Engineer: The target is the Peptidase MA-like domain-containing protein from Thermotogales.

Target sequence: MGVRILNDLPEIAVHNIQEFLLETGLTLPPTPVVIYEAESLDEFHRLTGKPYSIGGVYSDFQIVIQPVQILKRKGVFIQVLTHELLHWILYGLEEKYQEPLISWWLGLRKDESFTHYLDLNYNGDLALFVRLHWKDQRIPPR

Starting antibody Fv: VH: QVQLVQSGAEVKKPGASVKVSCKAFGYTFTRYWIHWVRQAPGQGLEWVGWILPLTGDTRYAQKFQGRVTMTRDTSISTAYMELSRLRSDDTAVYYCARAYRGSPQEFDSWGQGTMVTVSS VL: DIQMTQSPSSVSASVGDRVTIACQASQYVYGYLNWYQQRPGKAPQLLIYAASNLQSGVPSRFSGSGSGTDFTLTINSLQPEDFATYYCQQGNSYPFTFGGGTKLEIK

Computed backbone of the complex, before any changes:
Amino acid sequence: MGVRILNDLPEIAVHNIQEFLLETGLTLPPTPVVIYEAESLDEFHRLTGKPYSIGGVYSDFQIVIQPVQILKRKGVFIQVLTHELLHWILYGLEEKYQEPLISWWLGLRKDESFTHYLDLNYNGDLALFVRLHWKDQRIPPR
Amino acid sequence: QVQLVQSGAEVKKPGASVKVSCKAFGYTFTRYWIHWVRQAPGQGLEWVGWILPLTGDTRYAQKFQGRVTMTRDTSISTAYMELSRLRSDDTAVYYCARAYRGSPQEFDSWGQGTMVTVSS
Amino acid sequence: DIQMTQSPSSVSASVGDRVTIACQASQYVYGYLNWYQQRPGKAPQLLIYAASNLQSGVPSRFSGSGSGTDFTLTINSLQPEDFATYYCQQGNSYPFTFGGGTKLEIK
């Protein structure tokens, strides 16, 4: 398999995860995630089926990312890694909300629509939003 | 419309301290990192450090370690930078700037700056 | 600390000209390179992030390129409002550091 396991998290990613857990009221998932670094862009595409414009994919407690050196050359390594780790943390959230929430929380440039939605419908309470949209087949932590 | 509004100009003597404020408008203060950057007259920009408004965690450039303290008050969406034991080469405009969590090294919005003059 | 060297330190050009500003890092910074514009008496404004991406609201006549240690900012078809000082900044390693600036003067 043309991948290797990534074991060390950058400091910035750790800070982002800690803040996300605090703001959502979540704890780390009971199943750990394994992070695989593809050896090449072609290998990434072969493993994930994603175009080269996609830096990483989370699926079923596995993360596959493009080669770290390539993500760093694009200036997006931390962003891509954190994005996929947030999918892992949100494993029980309804799928249609995961990408919008993550993009919003990491700071999509100029997109404050989710902030307004959260303020209007949940009084700005992200933990409440996450709890109410958690899939019933898993009992969310309280 | 994102806006960072800083406190007014300060004149200080060597050995004193200064505390500059930076109030955030138009966005959720705790969702973004806050950096402090200074610019001596006629010179370039120098990074001082950052604060995470949600947790209060900080990181300072080693040059300022021991003299700078960054704090915030989330109830009024305001960040603070205090610089102690001032010297003449601390004379500069001090800027706050925000950054996205996903790319905290990119300073996407800046305050208007606060001139701090240190003179005998 | 990573030293950021800009050249030229100043440039004088006419409206409509193409201007290129260089930035060199003393160590490898990958694509973690940003460009800021600072007009006289104003705070800096982000123009380019991650070496080549235009910040929202920035005119398409601005472009950035490079990776590693050598970076360029290009302004095509210079306009009168482009009179400013331009700074590069690396975001790869603490402390984050800026170039010395390039002052663009329009004739």
């Amino acid at each position: 398999m043309g991948v290797r396991i990534l074991n060390d998290l950058p400091e910035i990613a750790v800070h982002n995860i800690q803040e996300f857990l605090l703001e959502t009221g979540l704890t780390l998932p009971p199943t750990p995630v394994v992070i695989y670094e593809a050896e090449s862009l072609d290998e990434f595409h072969r493993l994930t089926g994603k175009p080269y414009s996609i830096g990483g994919v989370y699926s079923d407690f596995q993360i596959v990312i493009q080669p770290v050196q390539i993500l760093k050359r694009k200036g997006v390594f931390i962003q891509v890694l954190t994005h996929e780790l947030l999918h892992w943390i949100l494993y029980g959230l309804e799928e249609k909300y995961q990408e919008p929430l993550i993009s919003w929380w990491l700071g999509l440039r100029k997109d404050e629509s989710f902030t307004h939605y959260l303020d209007l419908n949940y009084n700005g309470d992200l933990a409440l939003f996450v709890r109410l949209h958690w899939k019933d087949q898993r009992i969310p932590p309280r | 419309q994102v806006q960072l509004v800083q406190s007014g100009a300060e004149v200080k003597k060597p050995g004193a301290s200064v505390k500059v404020s930076c109030k955030a408008f138009g966005y959720t203060f705790t969702r973004y990192w806050i950096h402090w950057v200074r610019q001596a007259p006629g010179q370039g920009l120098e990074w001082v450090g950052w604060i995470l408004p949600l947790t209060g965690d900080t990181r300072y450039a080693q040059k300022f370690q021991g003299r700078v303290t960054m704090t915030r008050d989330t109830s009024i969406s305001t960040a603070y930078m205090e610089l102690s034991r001032l010297r003449s080469d601390d004379t500069a405009v001090y800027y706050c700037a925000r950054a996205y969590r996903g790319s905290p090294q990119e300073f996407d919005s800046w305050g208007q700056g606060t001139m701090v003059t240190v003179s005998s | 600390d990573i030293q950021m060297t800009q050249s030229p330190s100043s440039v004088s050009a006419s409206v409509g000209d193409r201007v290129t500003i260089a930035c060199q890092a003393s160590q490898y910074v990958y694509g973690y390179l940003n460009w800021y514009q600072q007009r006289p008496g104003k705070a800096p404004q982000l123009l380019i992030y991650a070496a080549s991406n235009l910040q929202s609201g920035v005119p398409s006549r601005f472009s950035g390129s490079g990776s590693g240690t050598d970076f360029t900012l290009t302004i095509n078809s210079l306009q009168p409002e482009d009179f400013a000082t331009y700074y590069c900044q690396q975001g790869n390693s603490y402390p984050f550091t800026f170039g010395g600036g390039t002052k663009l003067e329009i004739k």

Analyst: Every structure and binding outcome here is a computed prediction, not a measurement.

Engineer: With each chain numbered sequentially, H: and L: marking the antibody's heavy and light chains, and target residues unprefixed, what would you anticipate from L:Y49K?

Analyst: A decline in predicted binding, so the starting Fv remains the working design. Neither tyrosine nor lysine makes lasting contact with the target from this framework position, which suggests an indirect effect. H:R101 loses its salt bridge to E19 and H:G102 its backbone hydrogen bond to L106, although H:W33 and H:Y100 gain contacts.

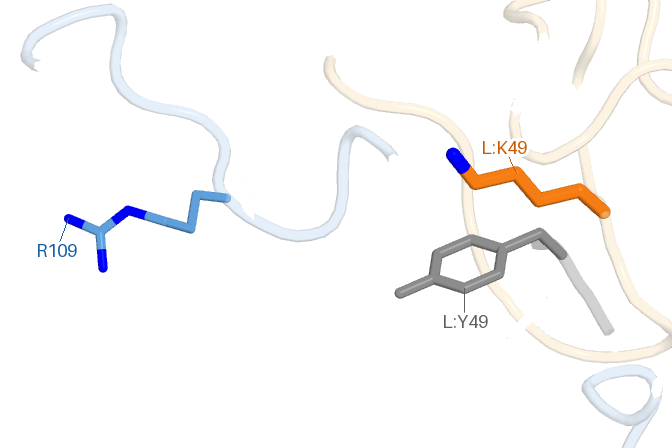
L:Y49K, with the old side chain gray, the new one orange and target R109 blue. Throughout, dashed lines are the polar contacts of just the one model drawn; the description keeps to bonds found in a majority of the models.

Engineer: Does H:P104L do anything to binding at all?

Analyst: Yes, it is predicted to weaken it greatly. This CDR-H3 proline rests against I12, and with leucine there is no reliably modelled complex. Both are hydrophobic, so proline's compact ring or its restraint on the loop may be what matters.

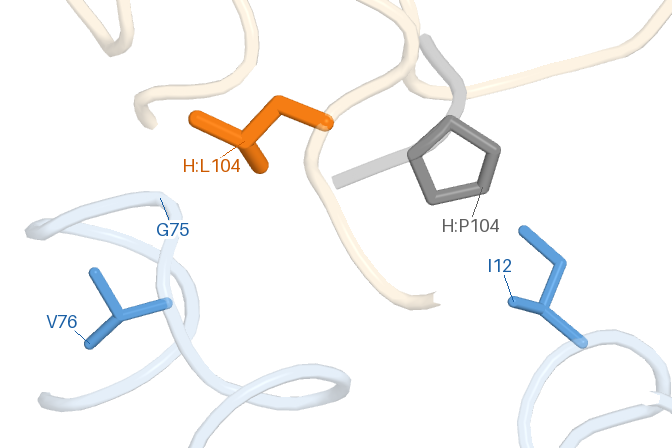
H:P104L overlaid on the earlier pose, with target I12, G75 and V76.

Engineer: Is H:R31K a swap I'd regret ordering?

Analyst: Probably; predicted binding gets much worse. The CDR-H1 arginine lies against W104, while the lysine variant cannot be placed with confidence. Lysine keeps the charge, which suggests that arginine's flat guanidinium group, suited to aromatic packing and hydrogen bonding, is important here.

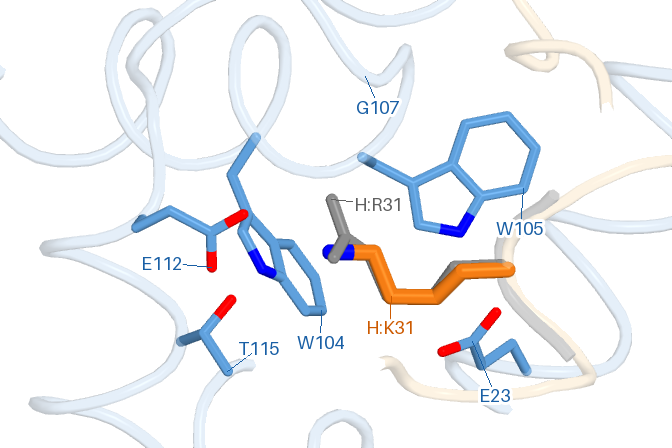
H:R31K with target E23, W104, W105 and E112.

Engineer: Which direction does binding move with H:G102A?

Analyst: Upward, in the prediction, and the swap enters the working design. The CDR-H3 glycine makes a backbone hydrogen bond with L106; alanine instead nestles against Q79 and L106, its methyl plausibly filling a small space. Hydrogen bonds also appear from H:W33 to E19 and from H:R101 to the W105 backbone.

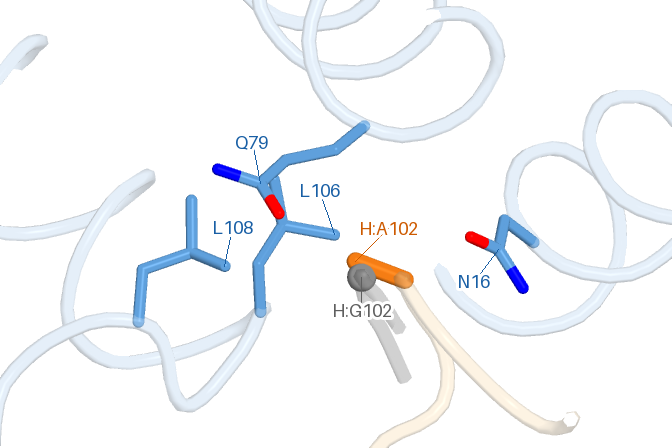
H:G102A with target N16, Q79, L106 and L108.

Engineer: If I try L:Y30E next, what should I expect?

Analyst: A large predicted decline. The CDR-L1 tyrosine leans on K72, and the glutamate variant has no dependable pose. An acid beside a lysine sounds attractive, but the useful interaction may be the aromatic ring lying along lysine's hydrocarbon stem, which glutamate would replace poorly.

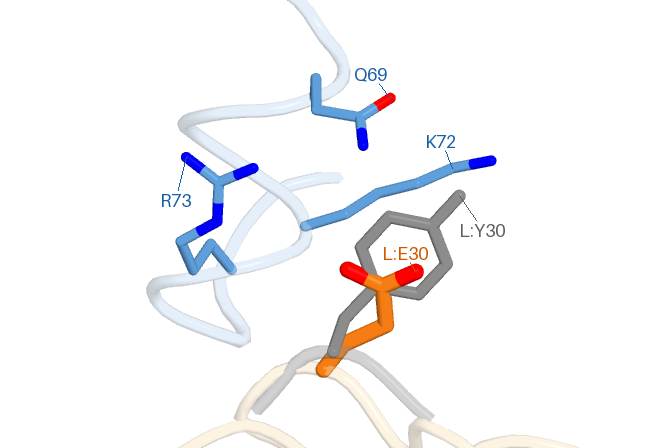
L:Y30E with target Q69, K72 and R73.

Engineer: Does H:T30H make any difference?

Analyst: Yes, it weakens computed binding, so threonine stays. In CDR-H1 it only grazes E19, whereas histidine hydrogen-bonds to E23. However, H:R31 loses a salt bridge to that same E23, and H:W33 loses its hydrogen bond to E19. The new bond seems to cost more than it brings.

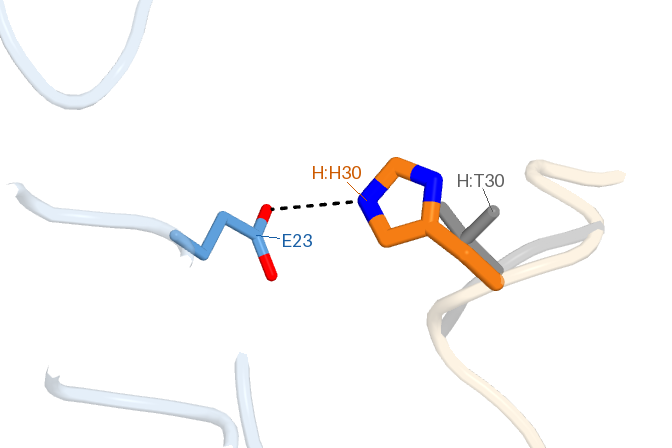
H:T30H with target E23.

Engineer: Would I regret ordering H:L54K?

Analyst: Probably; binding is expected to be far worse. This CDR-H2 leucine sits against E19 and L22 on a target helix. Lysine might seem a match for the glutamate, but no trustworthy arrangement emerges. My inference is that the spot needs nonpolar packing against L22 more than another charge.

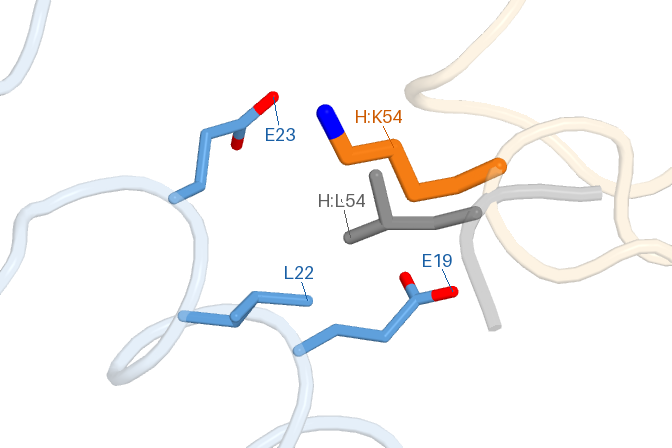
H:L54K with target E19, L22 and E23.

Engineer: Which way does L:G31D take binding?

Analyst: Sharply downward, by the prediction. The CDR-L1 glycine hydrogen-bonds to K72, backbone to backbone. The aspartate variant's placement is too uncertain to interpret, but such a close approach may leave no room for a side chain, or require a backbone shape that favors glycine.

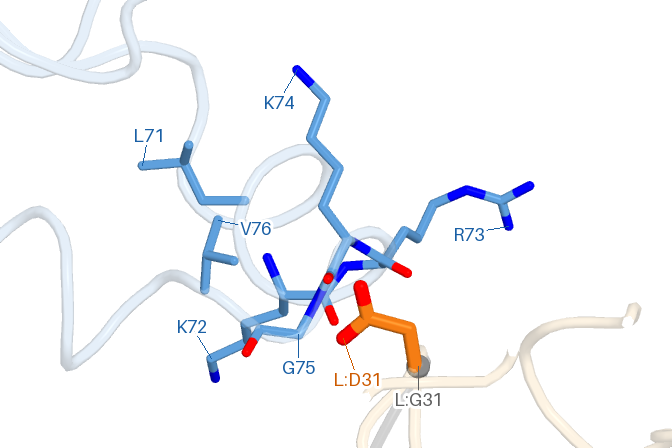
L:G31D overlaid on the earlier pose, with target L71 through V76.

Engineer: What outcome would you anticipate for H:Y100N?

Analyst: A large predicted improvement, and it joins H:G102A in the working design. Both residues touch G107 from CDR-H3, so the direct contact doesn't explain the gain. Elsewhere, H:R31 now meets W105, H:Y32 meets G107 and H:T55 hydrogen-bonds to E19. Meanwhile H:W33 lets go of target H15 and E19, and H:R101 loses its E23 salt bridge. The smaller side chain may let the heavy-chain loops settle differently.

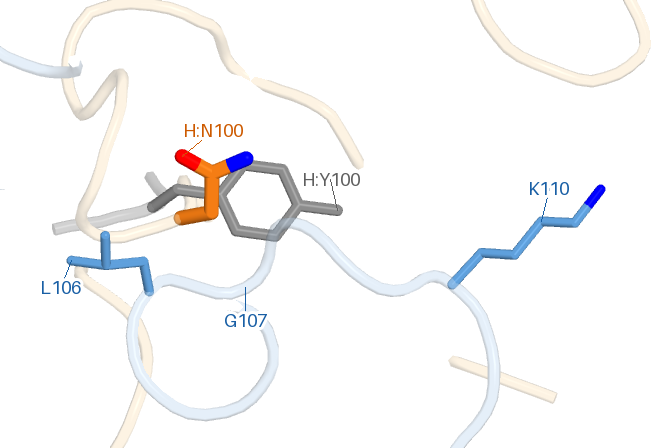
H:Y100N with target L106, G107 and K110.

Engineer: Does L:G31L affect binding at all?

Analyst: Yes, modelled binding weakens greatly. Glycine offers its backbone bond to K72, while leucine yields no convincing complex. With an acidic and a hydrophobic replacement both faring badly, the likely requirement is glycine's small size or backbone freedom.

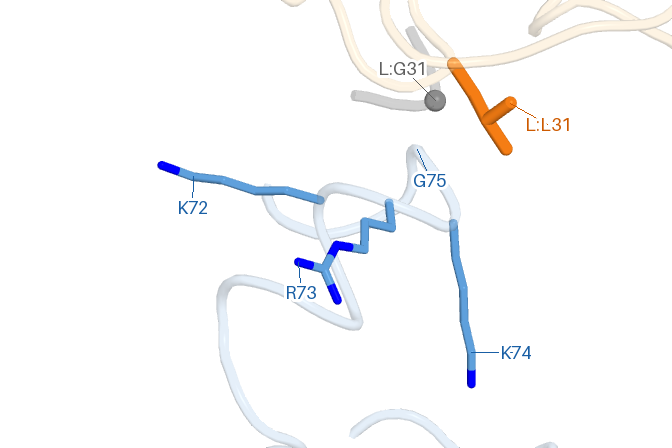
L:G31L with target K72, R73, K74 and G75.

Engineer: Is H:R101N something I'd regret, binding-wise?

Analyst: Probably; predicted binding falls a long way. Asparagine preserves this CDR-H3 position's backbone bonds to N16 and L106 and its packing with W105 and L106, and adds a hydrogen bond to the W105 backbone. But it gives up arginine's side-chain bond to N16, along with the salt bridge and packing at E19. H:T55 also loses E19, and H:Y32 loses G107. Arginine's reach and charge appear necessary to span these parts of the target.

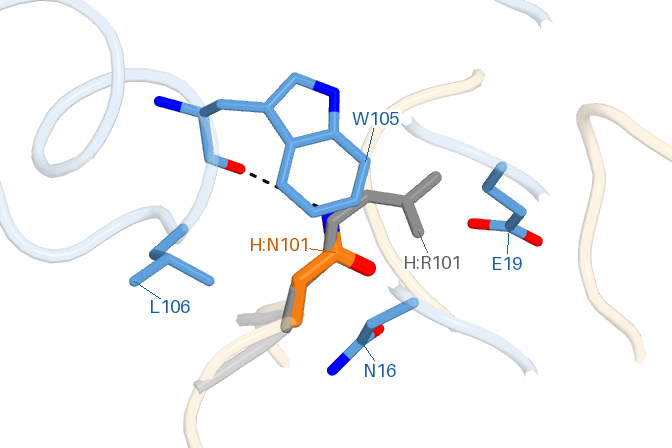
H:R101N with target N16, E19, W105 and L106.

Engineer: Where does binding go with H:R59N?

Analyst: Downward in the prediction, though less than in the previous step. The CDR-H2 arginine forms a salt bridge with E11, which the shorter, neutral asparagine scarcely reaches. H:W33 regains contact with target H15, but that apparently doesn't make up for the lost charge pair.

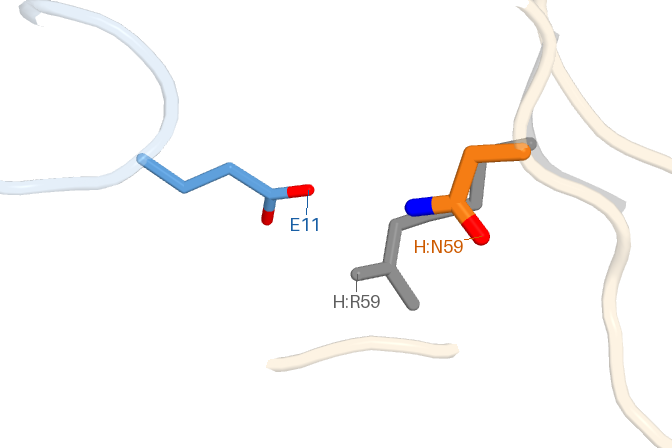
H:R59N with target E11.

Engineer: What would you expect from H:R31V?

Analyst: A steep decline in computed binding. In the working design, this arginine lies against W104 and W105, hydrogen-bonds to the W104 backbone and forms a salt bridge with E112. The valine variant has no credible pose to inspect, but a short nonpolar side chain could supply neither polar interaction. Since lysine also fares badly, arginine's particular shape and bonding seem to count.

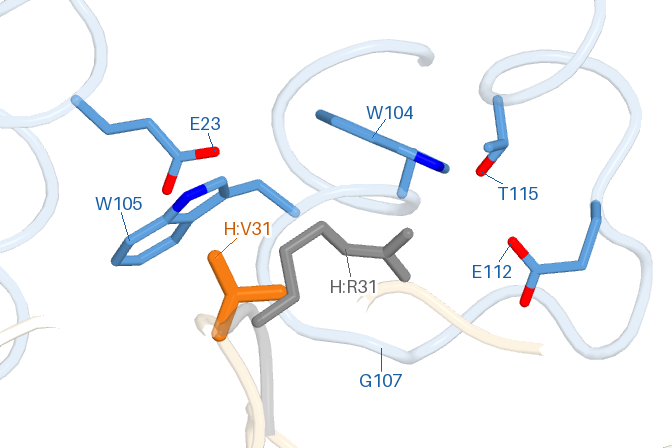
H:R31V overlaid on the earlier pose, with target E23, W104, W105 and E112.

Engineer: Does H:L52I change binding?

Analyst: Yes, it is predicted to strengthen it, and the swap is carried forward. Both isomers press against target H15 and E19 from CDR-H2. H:W33 regains its H15 packing and E19 hydrogen bond, and H:N100 bonds to the L106 backbone. The contacts of H:R31 with W105, H:Y32 with G107 and H:T55 with E19 through a hydrogen bond drop away. Branching nearer the backbone may help neighboring H:W33 fit the helix.

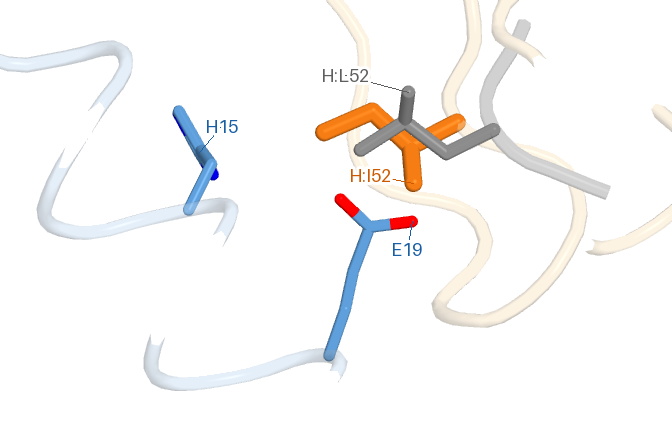
H:L52I with target H15 and E19.

Engineer: Would I be sorry to order H:I52P?

Analyst: Probably; predicted binding gets worse, so isoleucine stays. Proline still touches E19 but loses target H15. H:W50 shifts from H15 to I12, H:W33 bonds to N16 instead of E19, and H:L54 gains a backbone bond to E19 while leaving L22. Proline's short, constrained ring may reshape the loop and reduce its coverage of the helix.

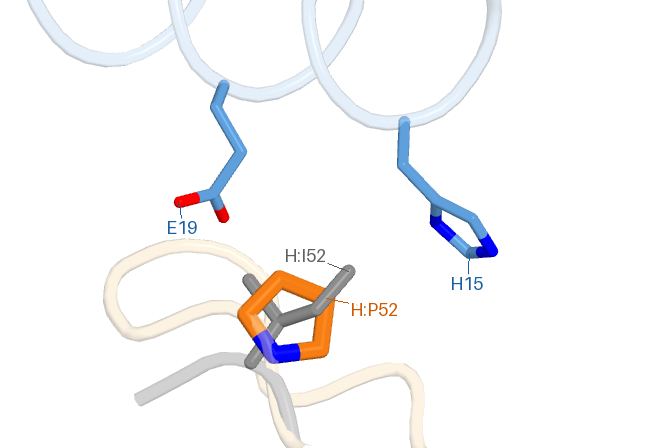
H:I52P with target H15 and E19.

Engineer: Which design comes out best overall?

Analyst: The one carrying H:G102A, H:Y100N and H:L52I. It is predicted to bind far better than the start, and its interface is modelled with confidence.

Final sequence: VH: QVQLVQSGAEVKKPGASVKVSCKAFGYTFTRYWIHWVRQAPGQGLEWVGWIIPLTGDTRYAQKFQGRVTMTRDTSISTAYMELSRLRSDDTAVYYCARANRASPQEFDSWGQGTMVTVSS VL: DIQMTQSPSSVSASVGDRVTIACQASQYVYGYLNWYQQRPGKAPQLLIYAASNLQSGVPSRFSGSGSGTDFTLTINSLQPEDFATYYCQQGNSYPFTFGGGTKLEIK

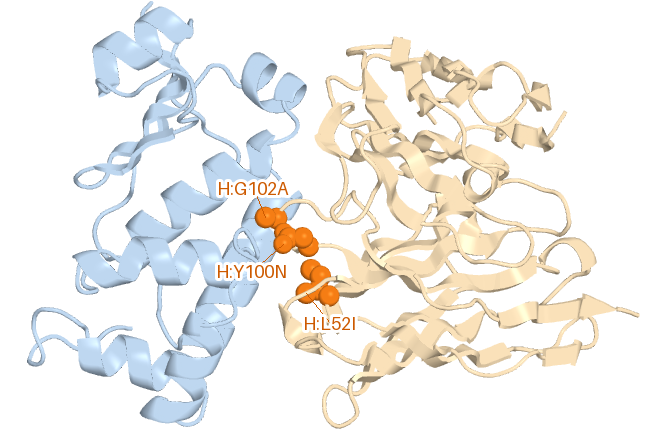
The whole final complex, with the target pale blue, the binder pale orange and the side chains from H:L52I, H:Y100N and H:G102A as orange spheres.

Engineer: So what does this target want from a binder?

Analyst: Along the helix from E11 to E23, the predictions favor hydrophobic packing flanked by salt bridges. That means isoleucine at H:52 against target H15 and E19, leucine at H:54 against E19 and L22, and proline at H:104 against I12, with arginines at H:59 and H:101 pairing with E11 and E19. H:W33, H:W50, H:D57 and L:Y94 also contact this helix, though no step tests them.

Around W104 to G107, they favor arginine at H:31 on W104, asparagine over tyrosine at H:100, and alanine over glycine at H:102, against L106 and Q79. At K72, they favor tyrosine at L:30 and glycine at L:31, with the untested L:Y32 alongside.

The predictions argue against replacing those arginines, even with lysine at H:31, adding a side chain at L:31, or trading packing at H:54 or L:30 for a seemingly complementary charge. They also disfavor leucine at H:104, proline at H:52, histidine at H:30 and lysine at L:49. A new contact is worth judging together with what its neighbors lose.